# Nanobody replacements against an EthD family reductase

Target, an EthD family reductase from Nitriliruptoria: MKGRAEPPKNGASVAKLVVLYTKPEDIEGFDEYYRQTHMPLARRIAGARWSLTRITGTPRGGEAPYFLMAQASFDSDEVMQSALMSPEMRETGKDAAQMVQRFGNQATMLLGSDLQ

Starting nanobody, numbered sequentially along the chain: QVQLVESGGGLVQPGGSLRLSCAASGFTVSSNIMGWFRQDPGKEREFVAALFPGTSSGAYADSVKGRFTISRDNAKNTLYLQMNNPKPEDTAVYYCARIRLGGGYDPNGEGDYWGQGTQVTVSS

All structures and outcomes here are computed predictions, not laboratory measurements.

## 1. I33Y

The starting design, our initial template, has no reliable pose, so its CDR1 residue Ile33 has no known partner. Is I33Y favourable for binding?

No, it is predicted to be unfavourable. The mutant also lacks a reliable pose, leaving the decline unexplained.

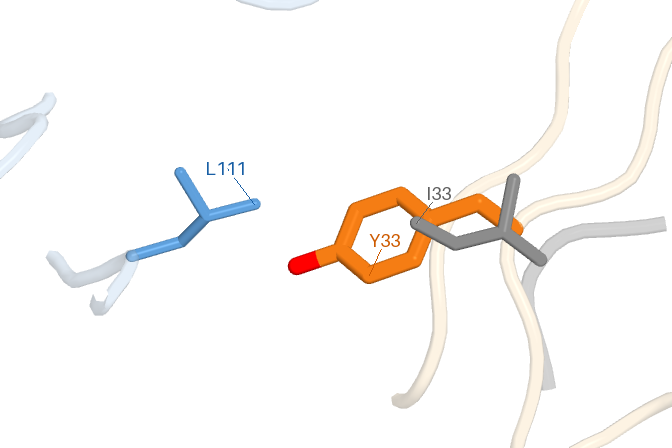
I33Y near target Leu111, with the old side chain gray, the new one orange and target residues blue. In every panel, a dashed line is a polar contact in that particular model; the text counts only contacts that most of the models share.

## 2. Y105M

Binder Tyr105, in CDR3, has no established contacts. How would you characterise the outcome of Y105M?

Predicted binding is essentially unchanged. The pose remains uncertain, and the template keeps tyrosine.

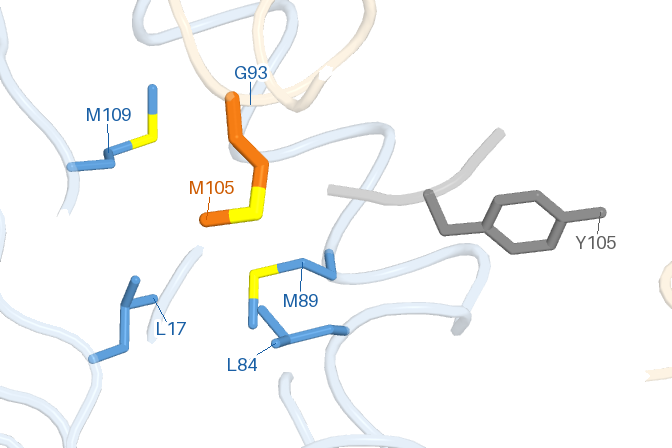
Y105M, old binder overlaid on the new pose, with target Leu17, Leu84, Met89, Gly93 and Met109.

## 3. F52Y, G103K and Y105A

Binder Phe52 (CDR2), Gly103 and Tyr105 (CDR3) have no known partners. If we introduce F52Y, G103K and Y105A, should we expect improvement?

No, expect a decline. No dependable pose emerges, and the replacements cannot be judged separately.

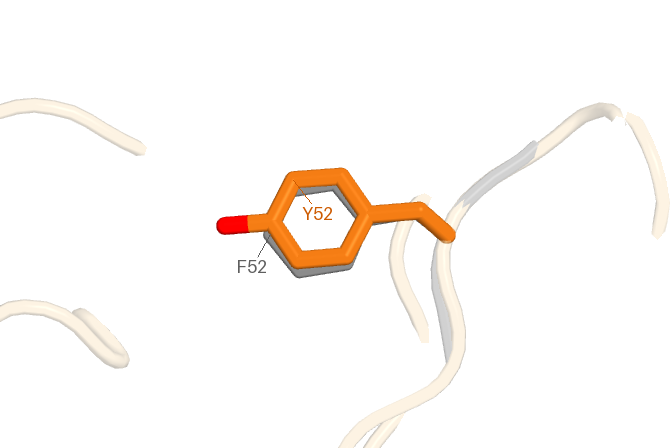
F52Y, old binder overlaid on the new pose, with no target residue close enough to draw.

## 4. N32Y

Binder Asn32, in CDR1, cannot be placed against the target. Is N32Y favourable?

It is predicted to be neutral and is not kept. Tyr32 finds no consistent contact, which may be why its ring adds nothing.

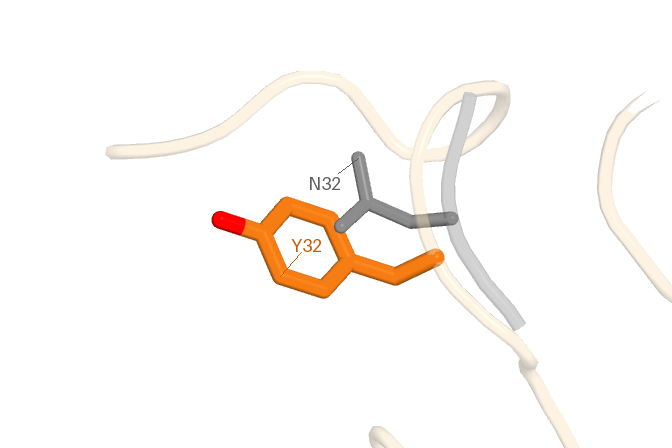
N32Y, with no target residue close enough to draw.

## 5. G103D

Binder Gly103 still has no defined partner. What is the outcome of adding a negative charge with G103D?

Predicted binding stays about the same. The pose is still unresolved, and glycine remains.

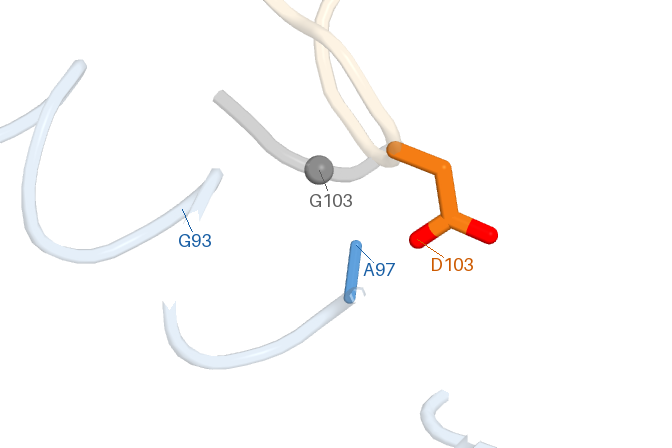
G103D with target Gly93 and Ala97.

## 6. G58T

The contacts of binder Gly58, in CDR2, are unknown. Should we expect G58T to help?

No, a decline is predicted. Threonine's branched side chain may restrict the backbone, but there is no trustworthy pose to check this against.

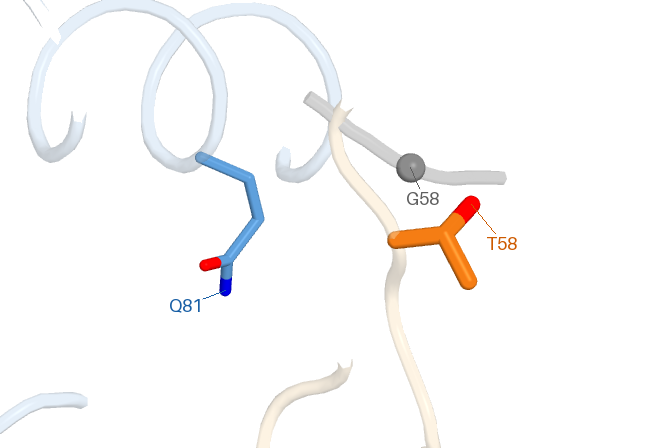
G58T with target Gln81.

## 7. T55V

Binder Thr55, also in CDR2, has no established contacts. Could you say whether T55V is favourable?

Yes, it is predicted to be favourable, and this mutant becomes the template. A credible pose appears, with Val55 against the target's helical Asp77 and Gln81. Valine swaps threonine's hydroxyl for a methyl, which probably suits the carbon portions of those polar side chains.

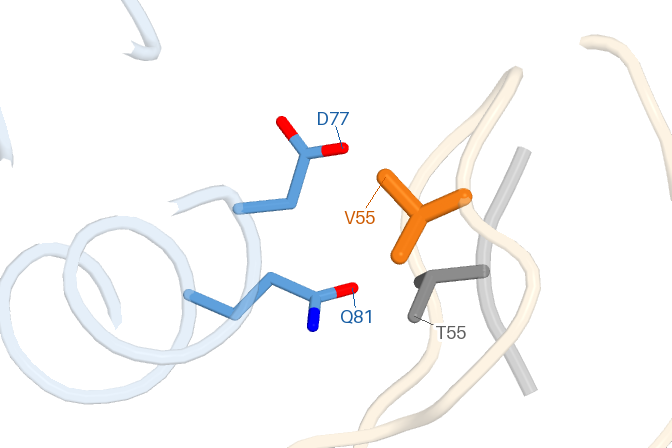
T55V with target Asp77 and Gln81.

## 8. P53R, S57N and I99E

In CDR2, Pro53 grazes target Leu111, while Ser57 hydrogen-bonds to target Glu78 and, through a backbone bond, to Gln81. In CDR3, Ile99 rests on target Met85. How would you characterise P53R, S57N and I99E together?

Predicted binding is severely impaired, and the pose becomes unreliable. Placing charges beside hydrophobic residues or disturbing the hydrogen bonds could each contribute.

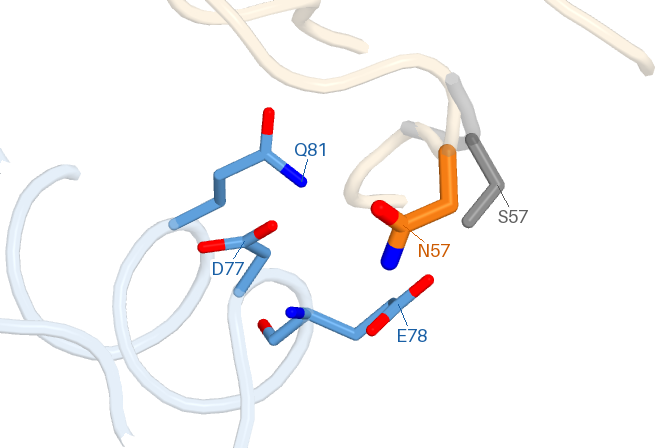
S57N, overlaid on the earlier pose, with target Asp77, Glu78 and Gln81.

## 9. I33F

Binder Ile33 now lies against target Leu111. If we introduce I33F, should the binder improve?

No, expect a steep decline, with no dependable pose. Tyrosine also fared poorly here, suggesting that an aromatic ring fits less well than isoleucine.

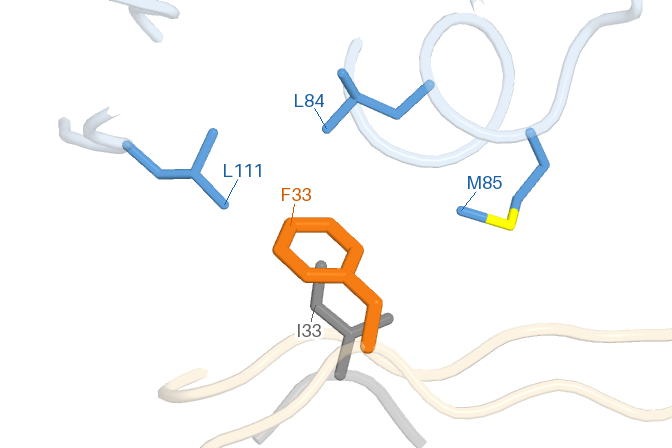
I33F with target Leu84, Met85 and Leu111.

## 10. Y105M

In the Val55 template, binder Tyr105 makes no lasting target contact. Is Y105M favourable here?

Yes, the prediction is favourable, and Met105 joins the template. It only brushes target Gly93, too little to explain the gain. The same replacement was neutral earlier, so its benefit may depend on an already settled pose.

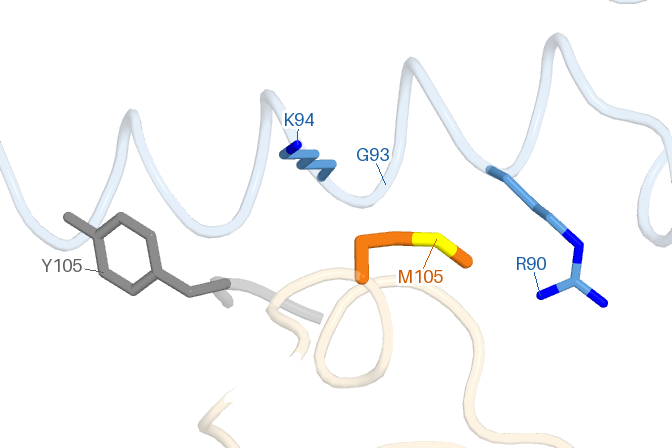
Y105M, old binder overlaid on the new pose, with target Arg90, Gly93 and Lys94.

## 11. G102K

Binder Gly102, in CDR3, lightly touches target Gly93 and Met109. What outcome does G102K give?

Predicted binding is greatly impaired, and the mutant cannot be placed reliably. A long, charged side chain probably finds neither room nor a partner here.

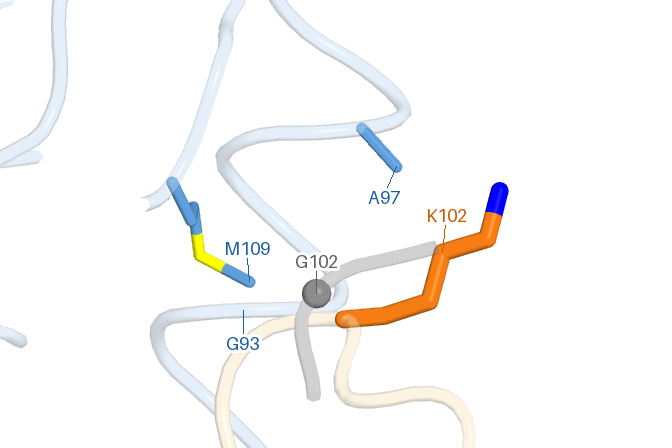
G102K with target Gly93, Ala97 and Met109.

## 12. G58S

Binder Gly58 now skims target Glu78 and Gln81. Should we expect improvement from G58S?

No, expect a sharp decline and an uncertain pose. Since threonine also lost ground, this position may need glycine's minimal size or backbone freedom.

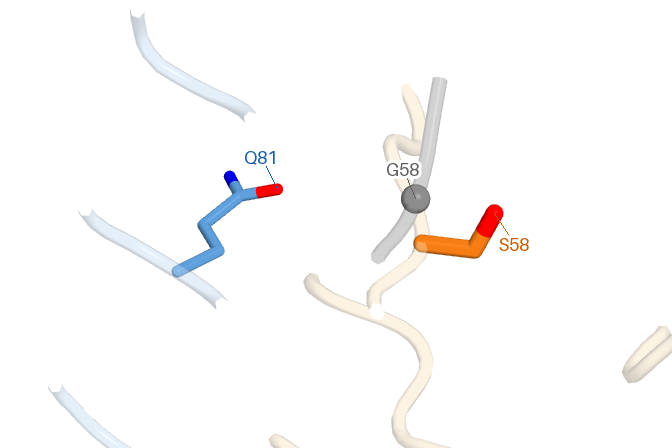
G58S with target Gln81.

## 13. G103L, N108A and D112T

In CDR3, Gly103 and Asn108 have no steady partners, while Asp112 forms a salt bridge with target Arg90. Are G103L, N108A and D112T favourable together?

Yes, they are predicted to be strongly favourable, and all enter the template. The pose shifts, and Leu103 nestles against the target's helical Ala96, Ala97 and Val100 and its strand residues Ala107 and Met109. Binder Ala108 and Thr112 make no steady contact, so the Asp112 bridge is gone.

Elsewhere, binder Val55 gains target Glu78, Ala59 gains Met85, and Leu101 moves from Leu84 to Met85. Binder Ile33 and Phe52 leave target Leu111. Covering a hydrophobic patch with leucine plausibly helps, but this mutant cannot apportion the credit.

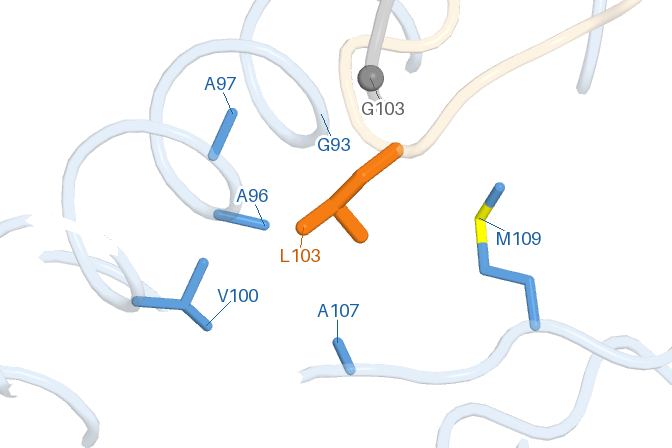
G103L with target Gly93, Ala96, Ala97, Val100, Ala107 and Met109.

## 14. F52Y, V55Y and L103F

Binder Phe52 lies against target Gln81, Leu84 and Met85, with a backbone hydrogen bond to Gln81. Val55 touches target Asp77, Glu78 and Gln81, and Leu103 covers the hydrophobic patch. How would you characterise F52Y, V55Y and L103F together?

Predicted binding is badly impaired. Tyr52 adds target Leu111, Tyr55 loses Glu78, and Phe103 keeps leucine's partners. Binder Leu101 loses target Met85, Met105 loses Leu84, and Asp106 loses its salt bridge to Arg90. The combined bulk may displace neighbouring CDR3 residues.

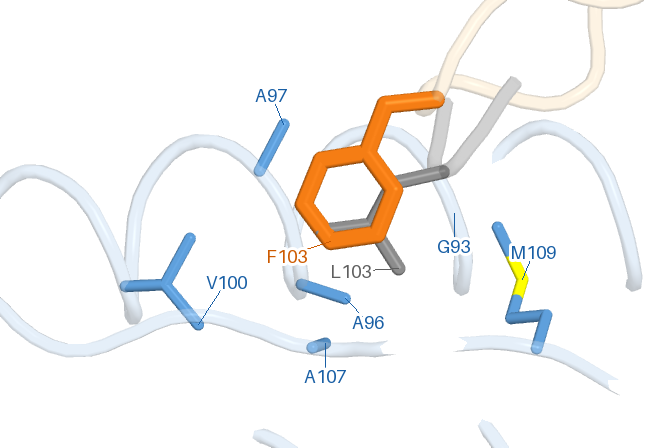
L103F with target Gly93, Ala96, Ala97, Val100, Ala107 and Met109.

## 15. G104V

Binder Gly104, in CDR3, grazes target Arg90, Gly93, Lys94 and Ala97. If we introduce G104V, should we expect a gain?

No, expect a decline. Val104 presses on target Lys94, but binder Leu103 loses Val100 and Met105 loses Gly93. The side chain likely props the loop away from the helix.

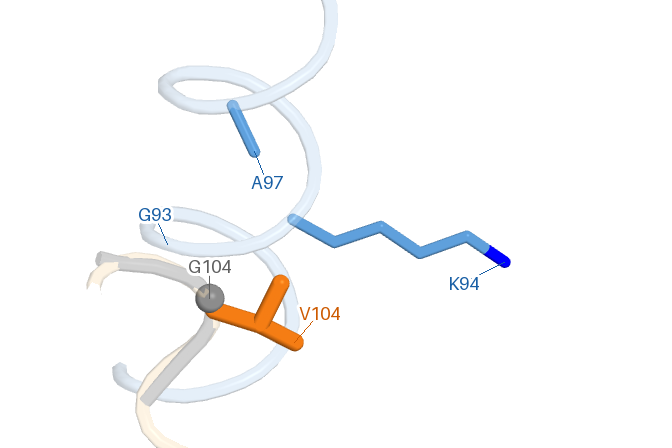
G104V with target Gly93, Lys94 and Ala97.

## 16. G104F

The template retains Gly104, lightly touching that helix. Is G104F favourable?

No, it is predicted to be very unfavourable. Phe104 meets target Lys94 and Ala97, while binder Leu103 loses Val100 and Ala107, and Met105 loses Leu84. The larger side chain costs more than valine, consistent with crowding.

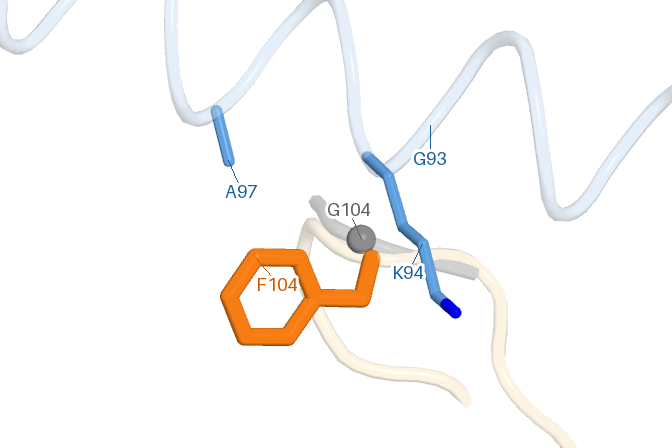
G104F with target Gly93, Lys94 and Ala97.

## 17. L103P

Binder Leu103 sits on target Ala96, Ala97, Val100, Ala107 and Met109. What is the outcome of L103P?

Predicted binding is impaired. Pro103 only skims target Gly93, Ala97 and Met109, while binder Met105 loses Leu84 and Asp106 loses its Arg90 bridge. Proline is probably too short and rigid, which supports a role for leucine itself.

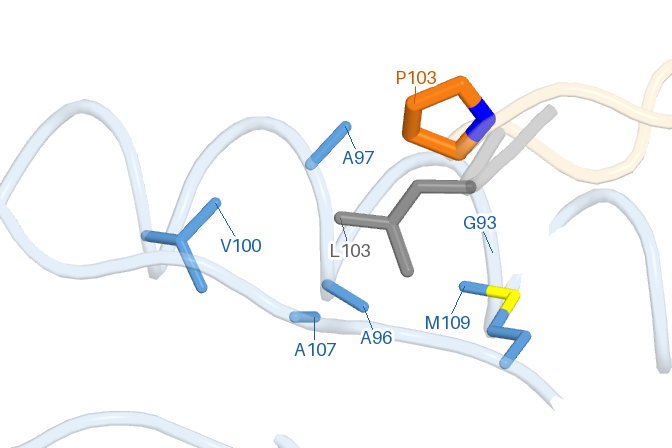
L103P with target Gly93, Ala96, Ala97, Val100, Ala107 and Met109.

## 18. L101Q

Binder Leu101, in CDR3, rests on target Met85. Should we expect L101Q to improve the binder?

No, a large decline is predicted, and the pose becomes doubtful. A polar amide is likely a poor substitute for leucine against methionine.

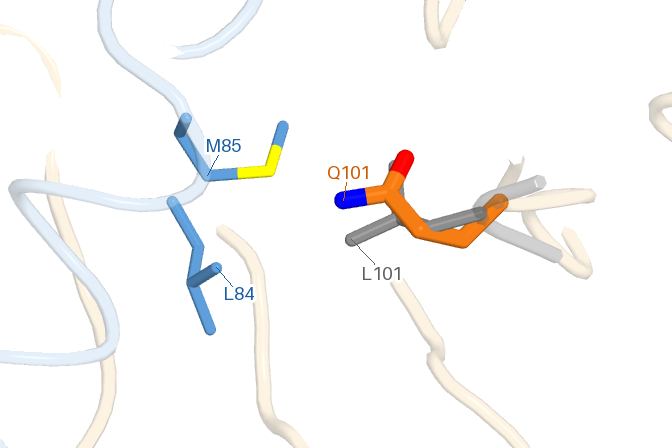
L101Q with target Leu84 and Met85.

## 19. F52Y

Binder Phe52 touches target Gln81, Leu84 and Met85 and makes its backbone bond to Gln81. Is F52Y alone favourable?

No, it is predicted to be unfavourable. Tyr52 keeps those contacts, but binder Leu103 loses target Val100. The hydroxyl gains no partner and may nudge the binder out of position, though the contacts only partly explain the decline.

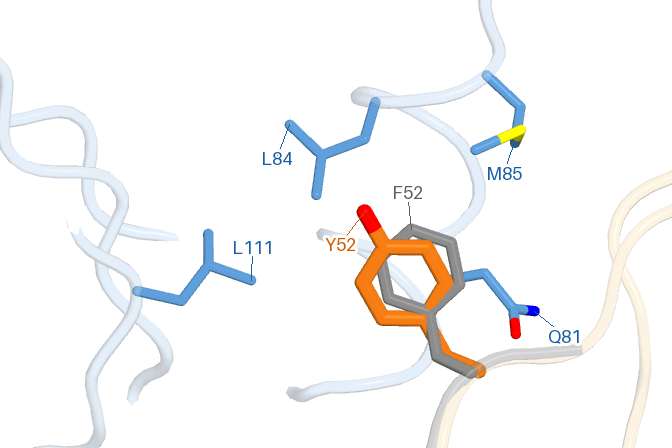
F52Y with target Gln81, Leu84, Met85 and Leu111.

## What the predictions favour

The best design is mutant 13, carrying T55V, G103L, Y105M, N108A and D112T. It is predicted to bind far better than the start, with a confidently modelled interface.

Its sequence is: QVQLVESGGGLVQPGGSLRLSCAASGFTVSSNIMGWFRQDPGKEREFVAALFPGVSSGAYADSVKGRFTISRDNAKNTLYLQMNNPKPEDTAVYYCARIRLGLGMDPAGEGTYWGQGTQVTVSS

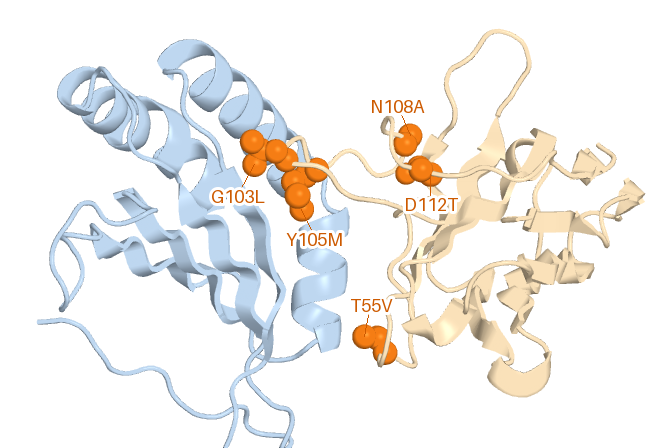
The final complex, target pale blue and binder pale orange, with changed side chains as orange spheres.

The predictions favour hydrophobic coverage of a mostly helical surface. Target Met85 is enclosed by binder framework Phe47, CDR2 Ala50, Phe52 and Ala59, and CDR3 Leu101 and Pro107. Binder Leu103 covers the patch around target Ala97 and Met109, while flexible Met105 reaches target Leu84, Met89, Gly93 and Met109.

At the polar end, compact Val55 lies against target Asp77, Glu78 and Gln81, and binder Phe52 and Ser57 make backbone hydrogen bonds to Gln81. Binder Asp106 supplies a negative charge for target Arg90.

The predictions also favour keeping glycine at binder positions 58, 102 and 104, and avoiding aromatics at 33, tyrosine at 52, glutamine at 101 and proline at 103. Added bulk that gains a local contact tends to cost more in the packing around it.